The target is a cytosolic protein from Staphylococcus, possibly a single domain of it.

Target sequence: MFTTYKNINELENAYDEERKQLNDAFNQIDELRHQTRKKCEQMYDHFLYLKHKMNYSEDAMIRMTRIIESFDRETNQRIRHHEMKLEDYKDELRREYLKQSDRIEGDE

Starting nanobody, numbered sequentially along the chain: QVQLVESGGGLVQAGGTLKLSCAASGSISSFFTLAWYRQAPGKQRELVASIVDGFLISYADSVKGRFTISKDNAENTLYLRMNSLKPEDTAVYYCKAARTRRGQFLVYWGQGTQVTVSS

Structure prediction before any mutation:
Amino acid sequence: MFTTYKNINELENAYDEERKQLNDAFNQIDELRHQTRKKCEQMYDHFLYLKHKMNYSEDAMIRMTRIIESFDRETNQRIRHHEMKLEDYKDELRREYLKQSDRIEGDE
Amino acid sequence: QVQLVESGGGLVQAGGTLKLSCAASGSISSFFTLAWYRQAPGKQRELVASIVDGFLISYADSVKGRFTISKDNAENTLYLRMNSLKPEDTAVYYCKAARTRRGQFLVYWGQGTQVTVSS
């Protein structure tokens, strides 16, 4: 395939194509955060309903709440990890773009 | 150098189904971005579906709900399952894989497979 572009138009098209994929990925990260919060709220509401209907002890509710909070914390940590990987890739993409752009313009 | 080879294209009637495959000669899990593009005659190449960071999936609005992108790391293959095909889906379909390695940004394209949807 190739790792070096011969003209600025080819370089910019390749860069723009990768930026579009990254923008879509960042949007997916935002959606994951939203869905995680929504799921945690649904789980908590379901446990509150069961406590009221089934007369669960306060100790049982505390343990279930801690399980939901642990899930939320761990899932958000995973999301942040992937967001950082996207940011690192975005930075590497920009550095390569600038490097190749300088090479092409320097040849003129 | 990694080679990408598309297969599974062909002629299908509207409403039909096709499954495209993109076989990679190297480890598909090493790529940060994997995508399917398509180019119809007289049009610009457009992004159809993508997988970023192994799990972040996105679709063009025109194919949402009809197309499914997936991969198999063990078989080093990227897939595009296309359901409810329309004449407007007629195009050459390309797979793309990209990564950074040793400070280099590496992009690989397949040669494409023709999909033709008859009315």
């Amino acid at each position: 395939m190739f790792t070096t572009y011969k003209n600025i138009n080819e370089l910019e098209n390749a860069y723009d194509e990768e930026r579009k994929q990254l923008n879509d990925a960042f949007n997916q990260i935002d959606e994951l955060r939203h869905q995680t919060r929504k799921k945690c709220e649904q789980m908590y509401d379901h446990f509150l309903y069961l406590k009221h209907k089934m007369n669960y002890s306060e100790d049982a509710m505390i343990r279930m709440t801690r399980i939901i909070e642990s899930f939320d914390r761990e899932t958000n940590q995973r999301i942040r990890h992937h967001e950082m990987k996207l940011e690192d890739y975005k930075d590497e993409l920009r550095r390569e773009y600038l490097k190749q752009s300088d090479r092409i313009e320097g040849d003129e | 150098q990694v080679q990408l080879v598309e297969s599974g294209g062909g002629l299908v009637q509207a409403g039909g189904t096709l499954k495209l495959s993109c076989a990679a000669s190297g480890s598909i899990s090493s790529f940060f971005t994997l995508a399917w593009y398509r180019q119809a005659p007289g049009k610009q190449r457009e992004l159809v579906a993508s997988i970023v960071d192994g799990f972040l999936i996105s679709y063009a609005d025109s194919v949402k709900g009809r197309f499914t992108i997936s991969k198999d790391n063990a078989e080093n293959t990227l897939y595009l399952r296309m359901n409810s095909l329309k004449p407007e889906d007629t195009a050459v379909y390309y797979c793309k894989a990209a990564r950074t390695r040793r400070g280099q940004f590496l992009v690989y394209w397949g040669q494409g497979t023709q999909v033709t949807v008859s009315s």

All structures and outcomes described here are computed predictions, and none has been checked by experiment.

## Step 1: G103D

G103D, in the binder's CDR3, was predicted to be neutral. Gly103 had only grazed the target's Glu96 and Lys99, and aspartate stayed similarly distant while also brushing Arg95. The new negative charge formed no salt bridge with either basic residue, and the starting design remained the running best.

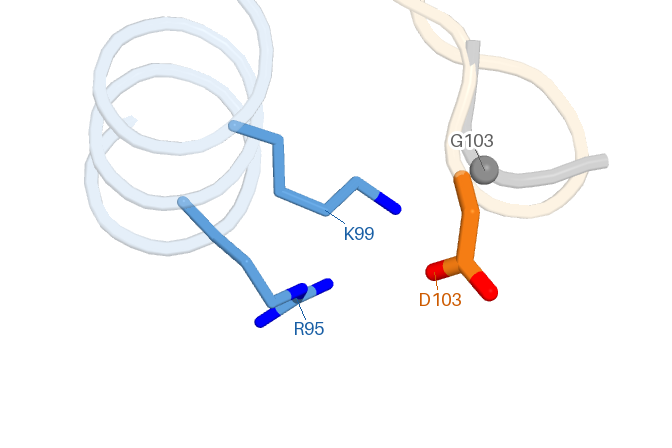
G103D near the target's Arg95 and Lys99, with the old side chain in gray, the new one in orange and target residues in blue. Throughout, dashed lines are the polar contacts of just the one model drawn; some don't hold up in repeat predictions, and the text doesn't count them.

## Step 2: D53G

With D53G in CDR2, the design ranked about the same, and the mutation was not kept. Asp53 had lain against the target's His82 and Lys85, hydrogen bonding to the histidine and forming a salt bridge with the lysine. Glycine gave these up, but its backbone made a hydrogen bond to Lys85. That bond, along with some reshuffled packing elsewhere, may have offset the loss.

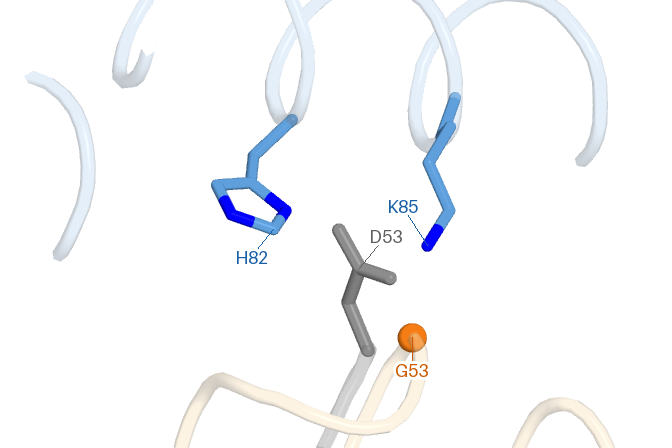
D53G beside the target's His82 and Lys85.

## Step 3: K96D

K96D, at the base of CDR3, ranked far worse and was discarded. The binder's Lys96 had rested against the target's Glu18, forming a salt bridge with it and a hydrogen bond to Gln21. The variant could not be placed reliably on the target. A likely cause is that the charge reversal turned attraction to Glu18 into repulsion.

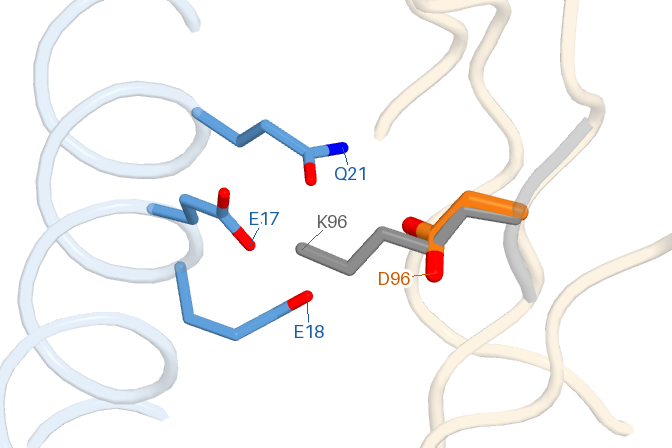
K96D laid onto the earlier design's pose, with the target's Glu17, Glu18 and Gln21.

## Step 4: A98L

The modelled interface deteriorated with A98L in CDR3, so alanine stayed. Ala98 had made only glancing contact with the target's Glu18 and Tyr89. Leucine reached Tyr89 properly, but the binder's Thr33 lost its own contact with that ring, Ser50 left Gln21, and Arg45 lost its salt bridge to Glu17. The extra bulk seems to have disturbed more than it added.

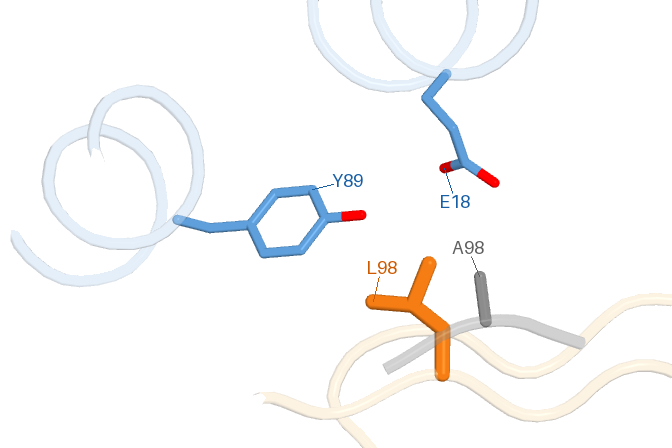
A98L with the target's Glu18 and Tyr89.

## Step 5: D53V

D53V sent computed binding sharply down and was rejected. No dependable binding pose emerged to compare with the aspartate's bonds to the target's His82 and Lys85. Since glycine had been tolerated, losing those bonds cannot be the whole explanation. A branched, nonpolar side chain may fit poorly against these polar residues or strain the CDR2 turn.

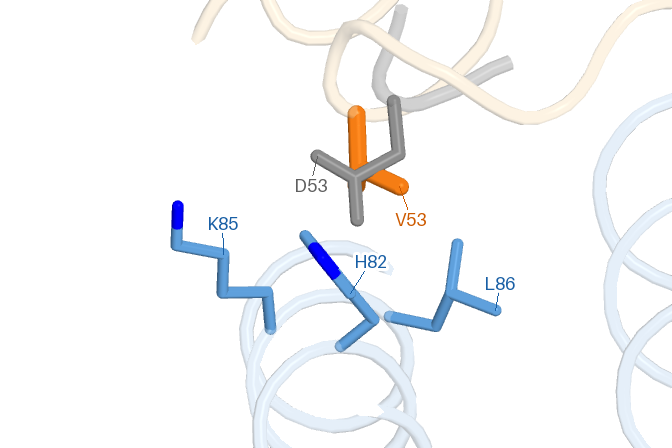
D53V near the target's His82, Lys85 and Leu86.

## Step 6: D53N

D53N was predicted to be strongly deleterious, and Asp53 was retained. Asparagine preserved the hydrogen bond to the target's His82 and still leaned on Lys85, but could not form the salt bridge. Perhaps a side chain here needs a negative charge to earn its place, whereas glycine lets the backbone reach Lys85 instead. The contacts alone do not account for so large a drop.

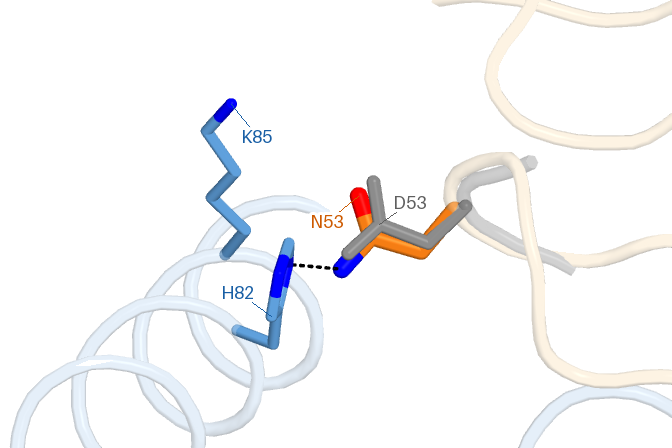
D53N beside the target's His82 and Lys85.

## Step 7: T33S

T33S in CDR1 left the ranking essentially unchanged and was not adopted. Thr33 had hydrogen bonded to the target's Glu18 and touched Tyr89. Serine bonded to Gln21 instead, while the binder's Lys96 lost its hydrogen bond to that glutamine. The polar network appears able to trade partners at little cost.

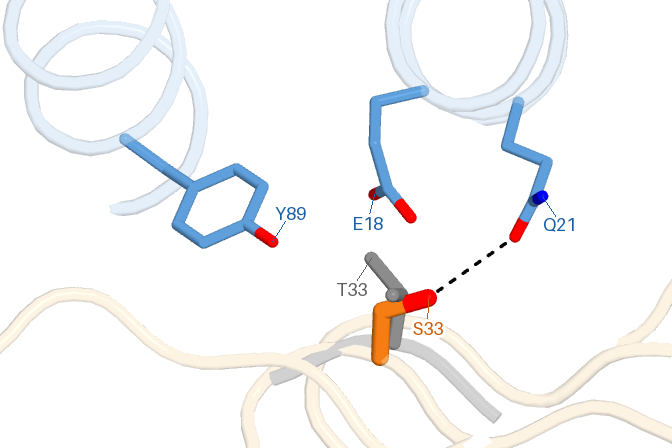
T33S among the target's Glu18, Gln21 and Tyr89.

## Step 8: T33A

T33A was also predicted to be neutral, leaving the running best as it was. Without a hydroxyl, alanine could not bond to the target's Glu18, and it only skimmed Tyr89. The binder's Thr100 lost its hydrogen bond to Glu92 as well. Neither bond therefore seems essential in this design.

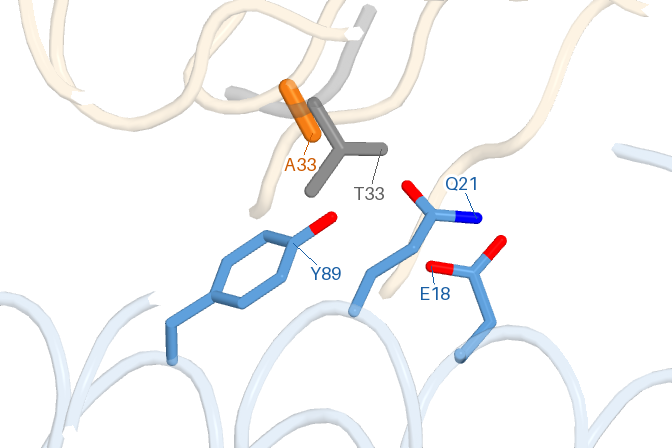
T33A among the target's Glu18, Gln21 and Tyr89.

## Step 9: F32V

Computed binding held steady with F32V in CDR1, which was not carried forward. The phenylalanine ring had spanned the target's Lys85, Leu86 and Tyr89, whereas valine reached only Tyr89. Some neighboring contacts lapsed, but the binder's Val52 came to rest on Leu86, which may have compensated for the smaller side chain.

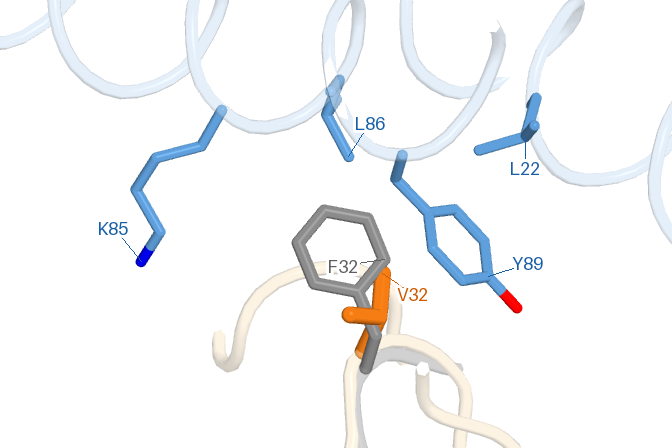
F32V with the target's Leu22, Lys85, Leu86 and Tyr89.

## Step 10: G103H

G103H ranked level with the running best and was set aside. Where glycine had hardly met the target, histidine made a hydrogen bond to Glu92. A bond at the exposed rim of an interface must compete with water, which could explain why it brought no predicted gain.

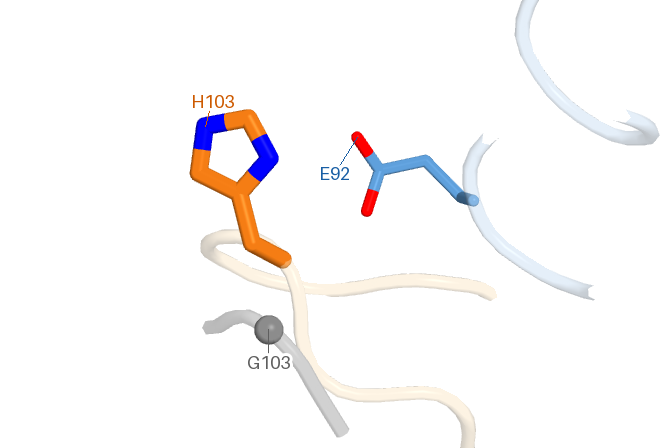
G103H next to the target's Glu92.

## Step 11: L106P

L106P in CDR3 made no appreciable difference to the modelled interface and was not kept. Leu106 had no consistent partner on the target, while proline settled against Phe2, near the N-terminus. The loop accepted the more rigid residue, but this added hydrophobic contact was apparently too little to matter.

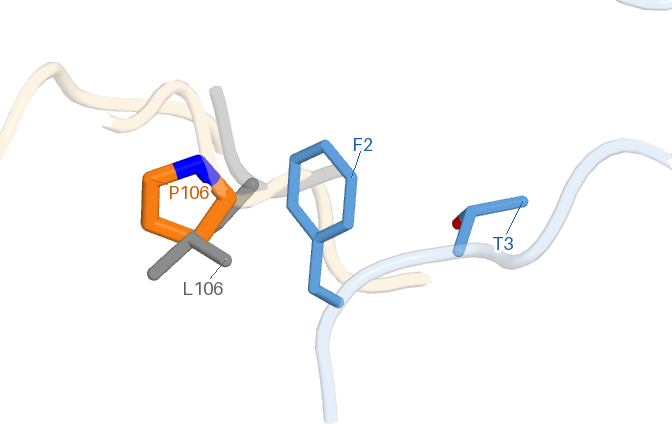
L106P by the target's Phe2 and Thr3.

## Step 12: F105V

F105V in CDR3 ranked better and became the running best. Phe105 had lain among the target's Glu18, Tyr89, Leu93 and Glu96. Valine kept Leu93 and Glu96 but exchanged the others for Phe2 and Glu92, and the binder's Tyr108 came away from Met1. The phenyl ring may have been imperfectly seated, with valine letting the loop settle differently, though the contacts do not clearly explain the gain.

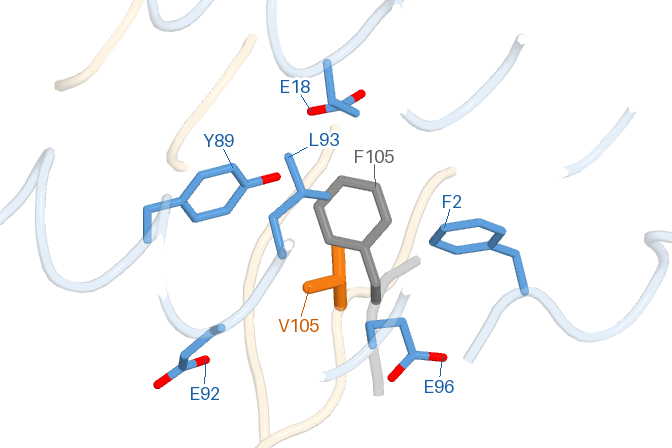
F105V with the target's Phe2, Glu18, Tyr89, Glu92, Leu93 and Glu96.

## Step 13: F55W

Added to the Val105 design, F55W in CDR2 was predicted to be neutral and was not retained. Tryptophan kept the phenylalanine's contacts with the target's Leu32 and His82 and extended to Ile29, while the binder's Leu56 drew away from Gln28. New hydrogen bonds elsewhere, to the target's Gln21 and Met1, did not lift the ranking either. This end of the site seems to accommodate either ring.

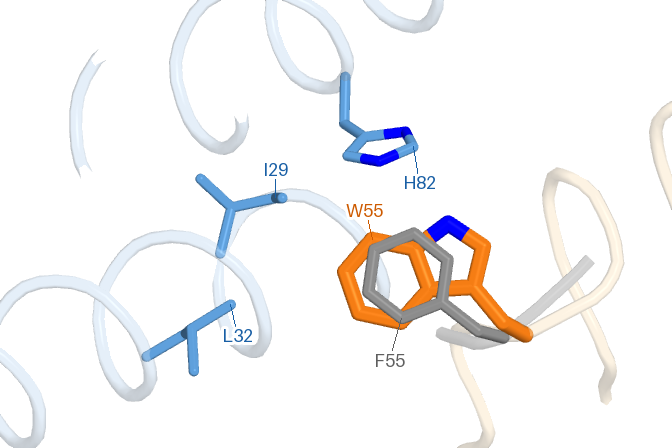
F55W against the target's Ile29, Leu32 and His82.

## Step 14: K96R

Computed binding went down with K96R, so the lysine stayed. Arginine maintained the salt bridge to the target's Glu18 but not the hydrogen bond to Gln21. The binder's Arg45 also lost its salt bridge to Glu17, although Ser58 gained a hydrogen bond to Gln28. Together with K96D, this suggests that the position needs both a positive charge and the more compact tip of lysine.

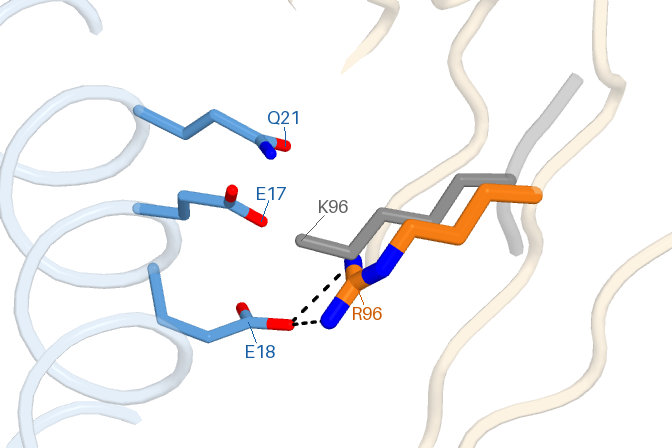
K96R with the target's Glu17, Glu18 and Gln21.

## Step 15: V105W

The modelled interface improved with V105W, which became the running best. Valine had touched the target's Phe2, Glu92, Leu93 and Glu96. Tryptophan kept the last two and reached across to Tyr5, Ala14, Tyr15 and Glu18, while its backbone hydrogen bonded to the backbone of Thr3. The backbone of the binder's Val107 also bonded to Thr3, and its Thr33 and Tyr37 gained packing against Glu18 and Gln21, respectively.

The indole probably fills a largely hydrophobic hollow between the target's helices and helps fasten CDR3 to the N-terminal segment. Because valine had outranked phenylalanine, fit seems to matter here more than size alone.

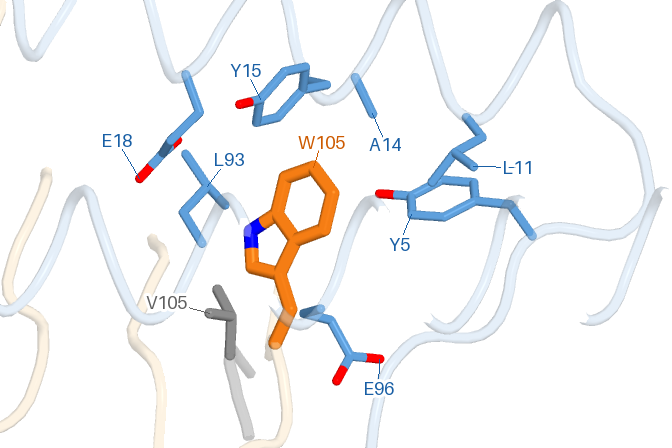
V105W among the target's Tyr5, Leu11, Ala14, Tyr15, Glu18, Leu93 and Glu96.

## Step 16: Q104F

Q104F in CDR3 ranked about the same as the Trp105 design and was left out. Glutamine already rested on the target's Phe2, and phenylalanine did likewise without finding another partner. The chance to pair aromatic rings brought no predicted benefit.

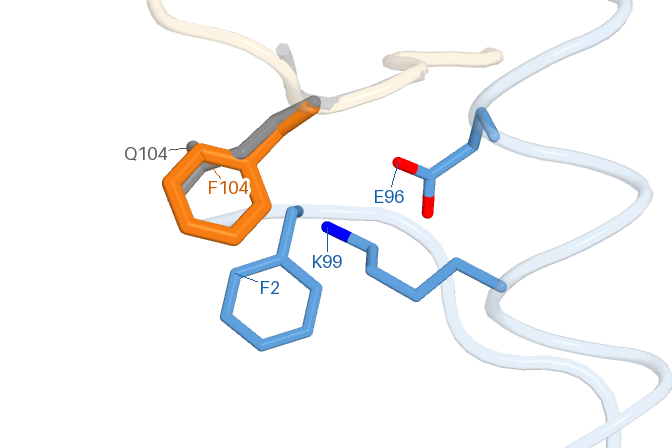
Q104F near the target's Phe2, Glu96 and Lys99.

## Step 17: T33Y

T33Y was predicted to be deleterious and was dropped. Like threonine, tyrosine hydrogen bonded to the target's Glu18 and touched Tyr89, but the binder shifted on the target. Its framework residue Tyr37 abandoned Glu17 and Gln21 for Glu18, and its Gln44 bonded to the backbone of the target's Glu10. As serine and alanine had been tolerated earlier, the likely problem was too little room for a ring.

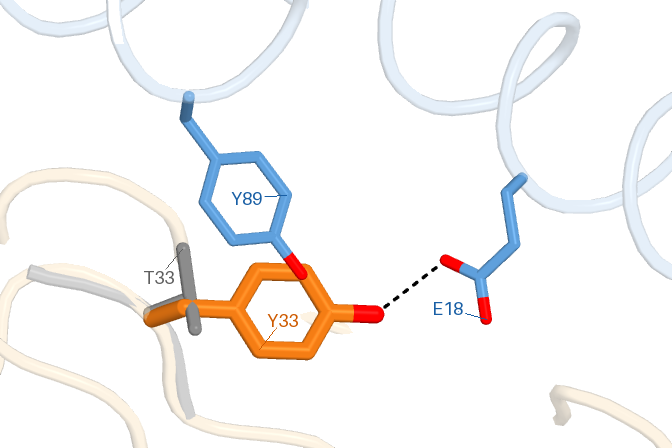
T33Y with the target's Glu18 and Tyr89, the old binder laid onto the new pose.

## Step 18: R99L

R99L in CDR3 had no clear effect on computed binding and was not adopted. Arginine and leucine alike only grazed the target's Tyr89, although the binder's Ser50 regained contact with Gln21. Neither side chain appears to contribute much directly.

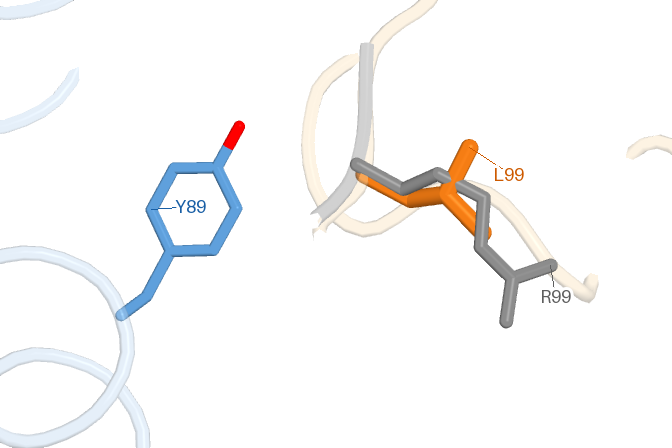
R99L near the target's Tyr89.

## The resulting design

The best design overall came from step 15. It ranked far better than the start and had a confidently predicted interface. Its only net mutation was F105W, reached by way of valine.

Final sequence: QVQLVESGGGLVQAGGTLKLSCAASGSISSFFTLAWYRQAPGKQRELVASIVDGFLISYADSVKGRFTISKDNAENTLYLRMNSLKPEDTAVYYCKAARTRRGQWLVYWGQGTQVTVSS

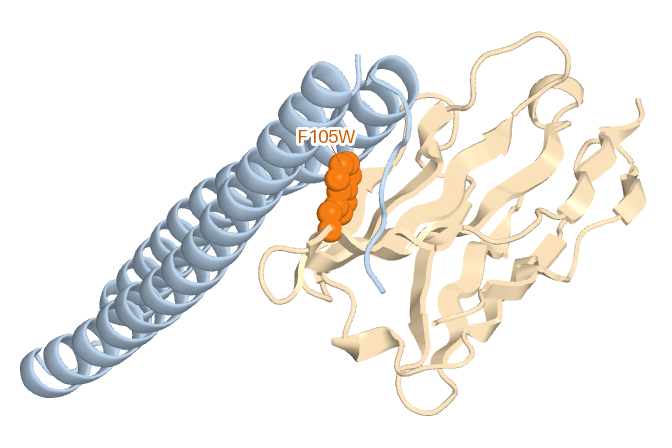
The whole final complex, with the target in pale blue, the binder in pale orange and the side chain that differs from the start as orange spheres.

## What this target wants from a binder

The predictions favor tryptophan at binder position 105, seated among the target's Tyr5, Ala14, Tyr15, Glu18, Leu93 and Glu96, with the adjoining CDR3 backbone bonded to Thr3. They favor lysine at 96 to engage the target's Glu18 and Gln21, and aspartate at 53 to engage His82 and Lys85, although glycine was tolerated there. Positions 33 and 98 appear best kept small.

The binder's Tyr37 and Arg45 hold the target's Gln21 and Glu17, while its Leu56 covers Ala25, Ile29 and Leu86. These positions were never varied, so their importance is inferred from contacts alone. Phenylalanine or valine served at binder position 32, and either large aromatic ring tried at 55. Mutations at 99, 103, 104 and 106 made little difference, even when they added a contact.

The changes to avoid, according to the models, are aspartate or arginine at 96, valine or asparagine at 53, and bulky side chains at 33 or 98.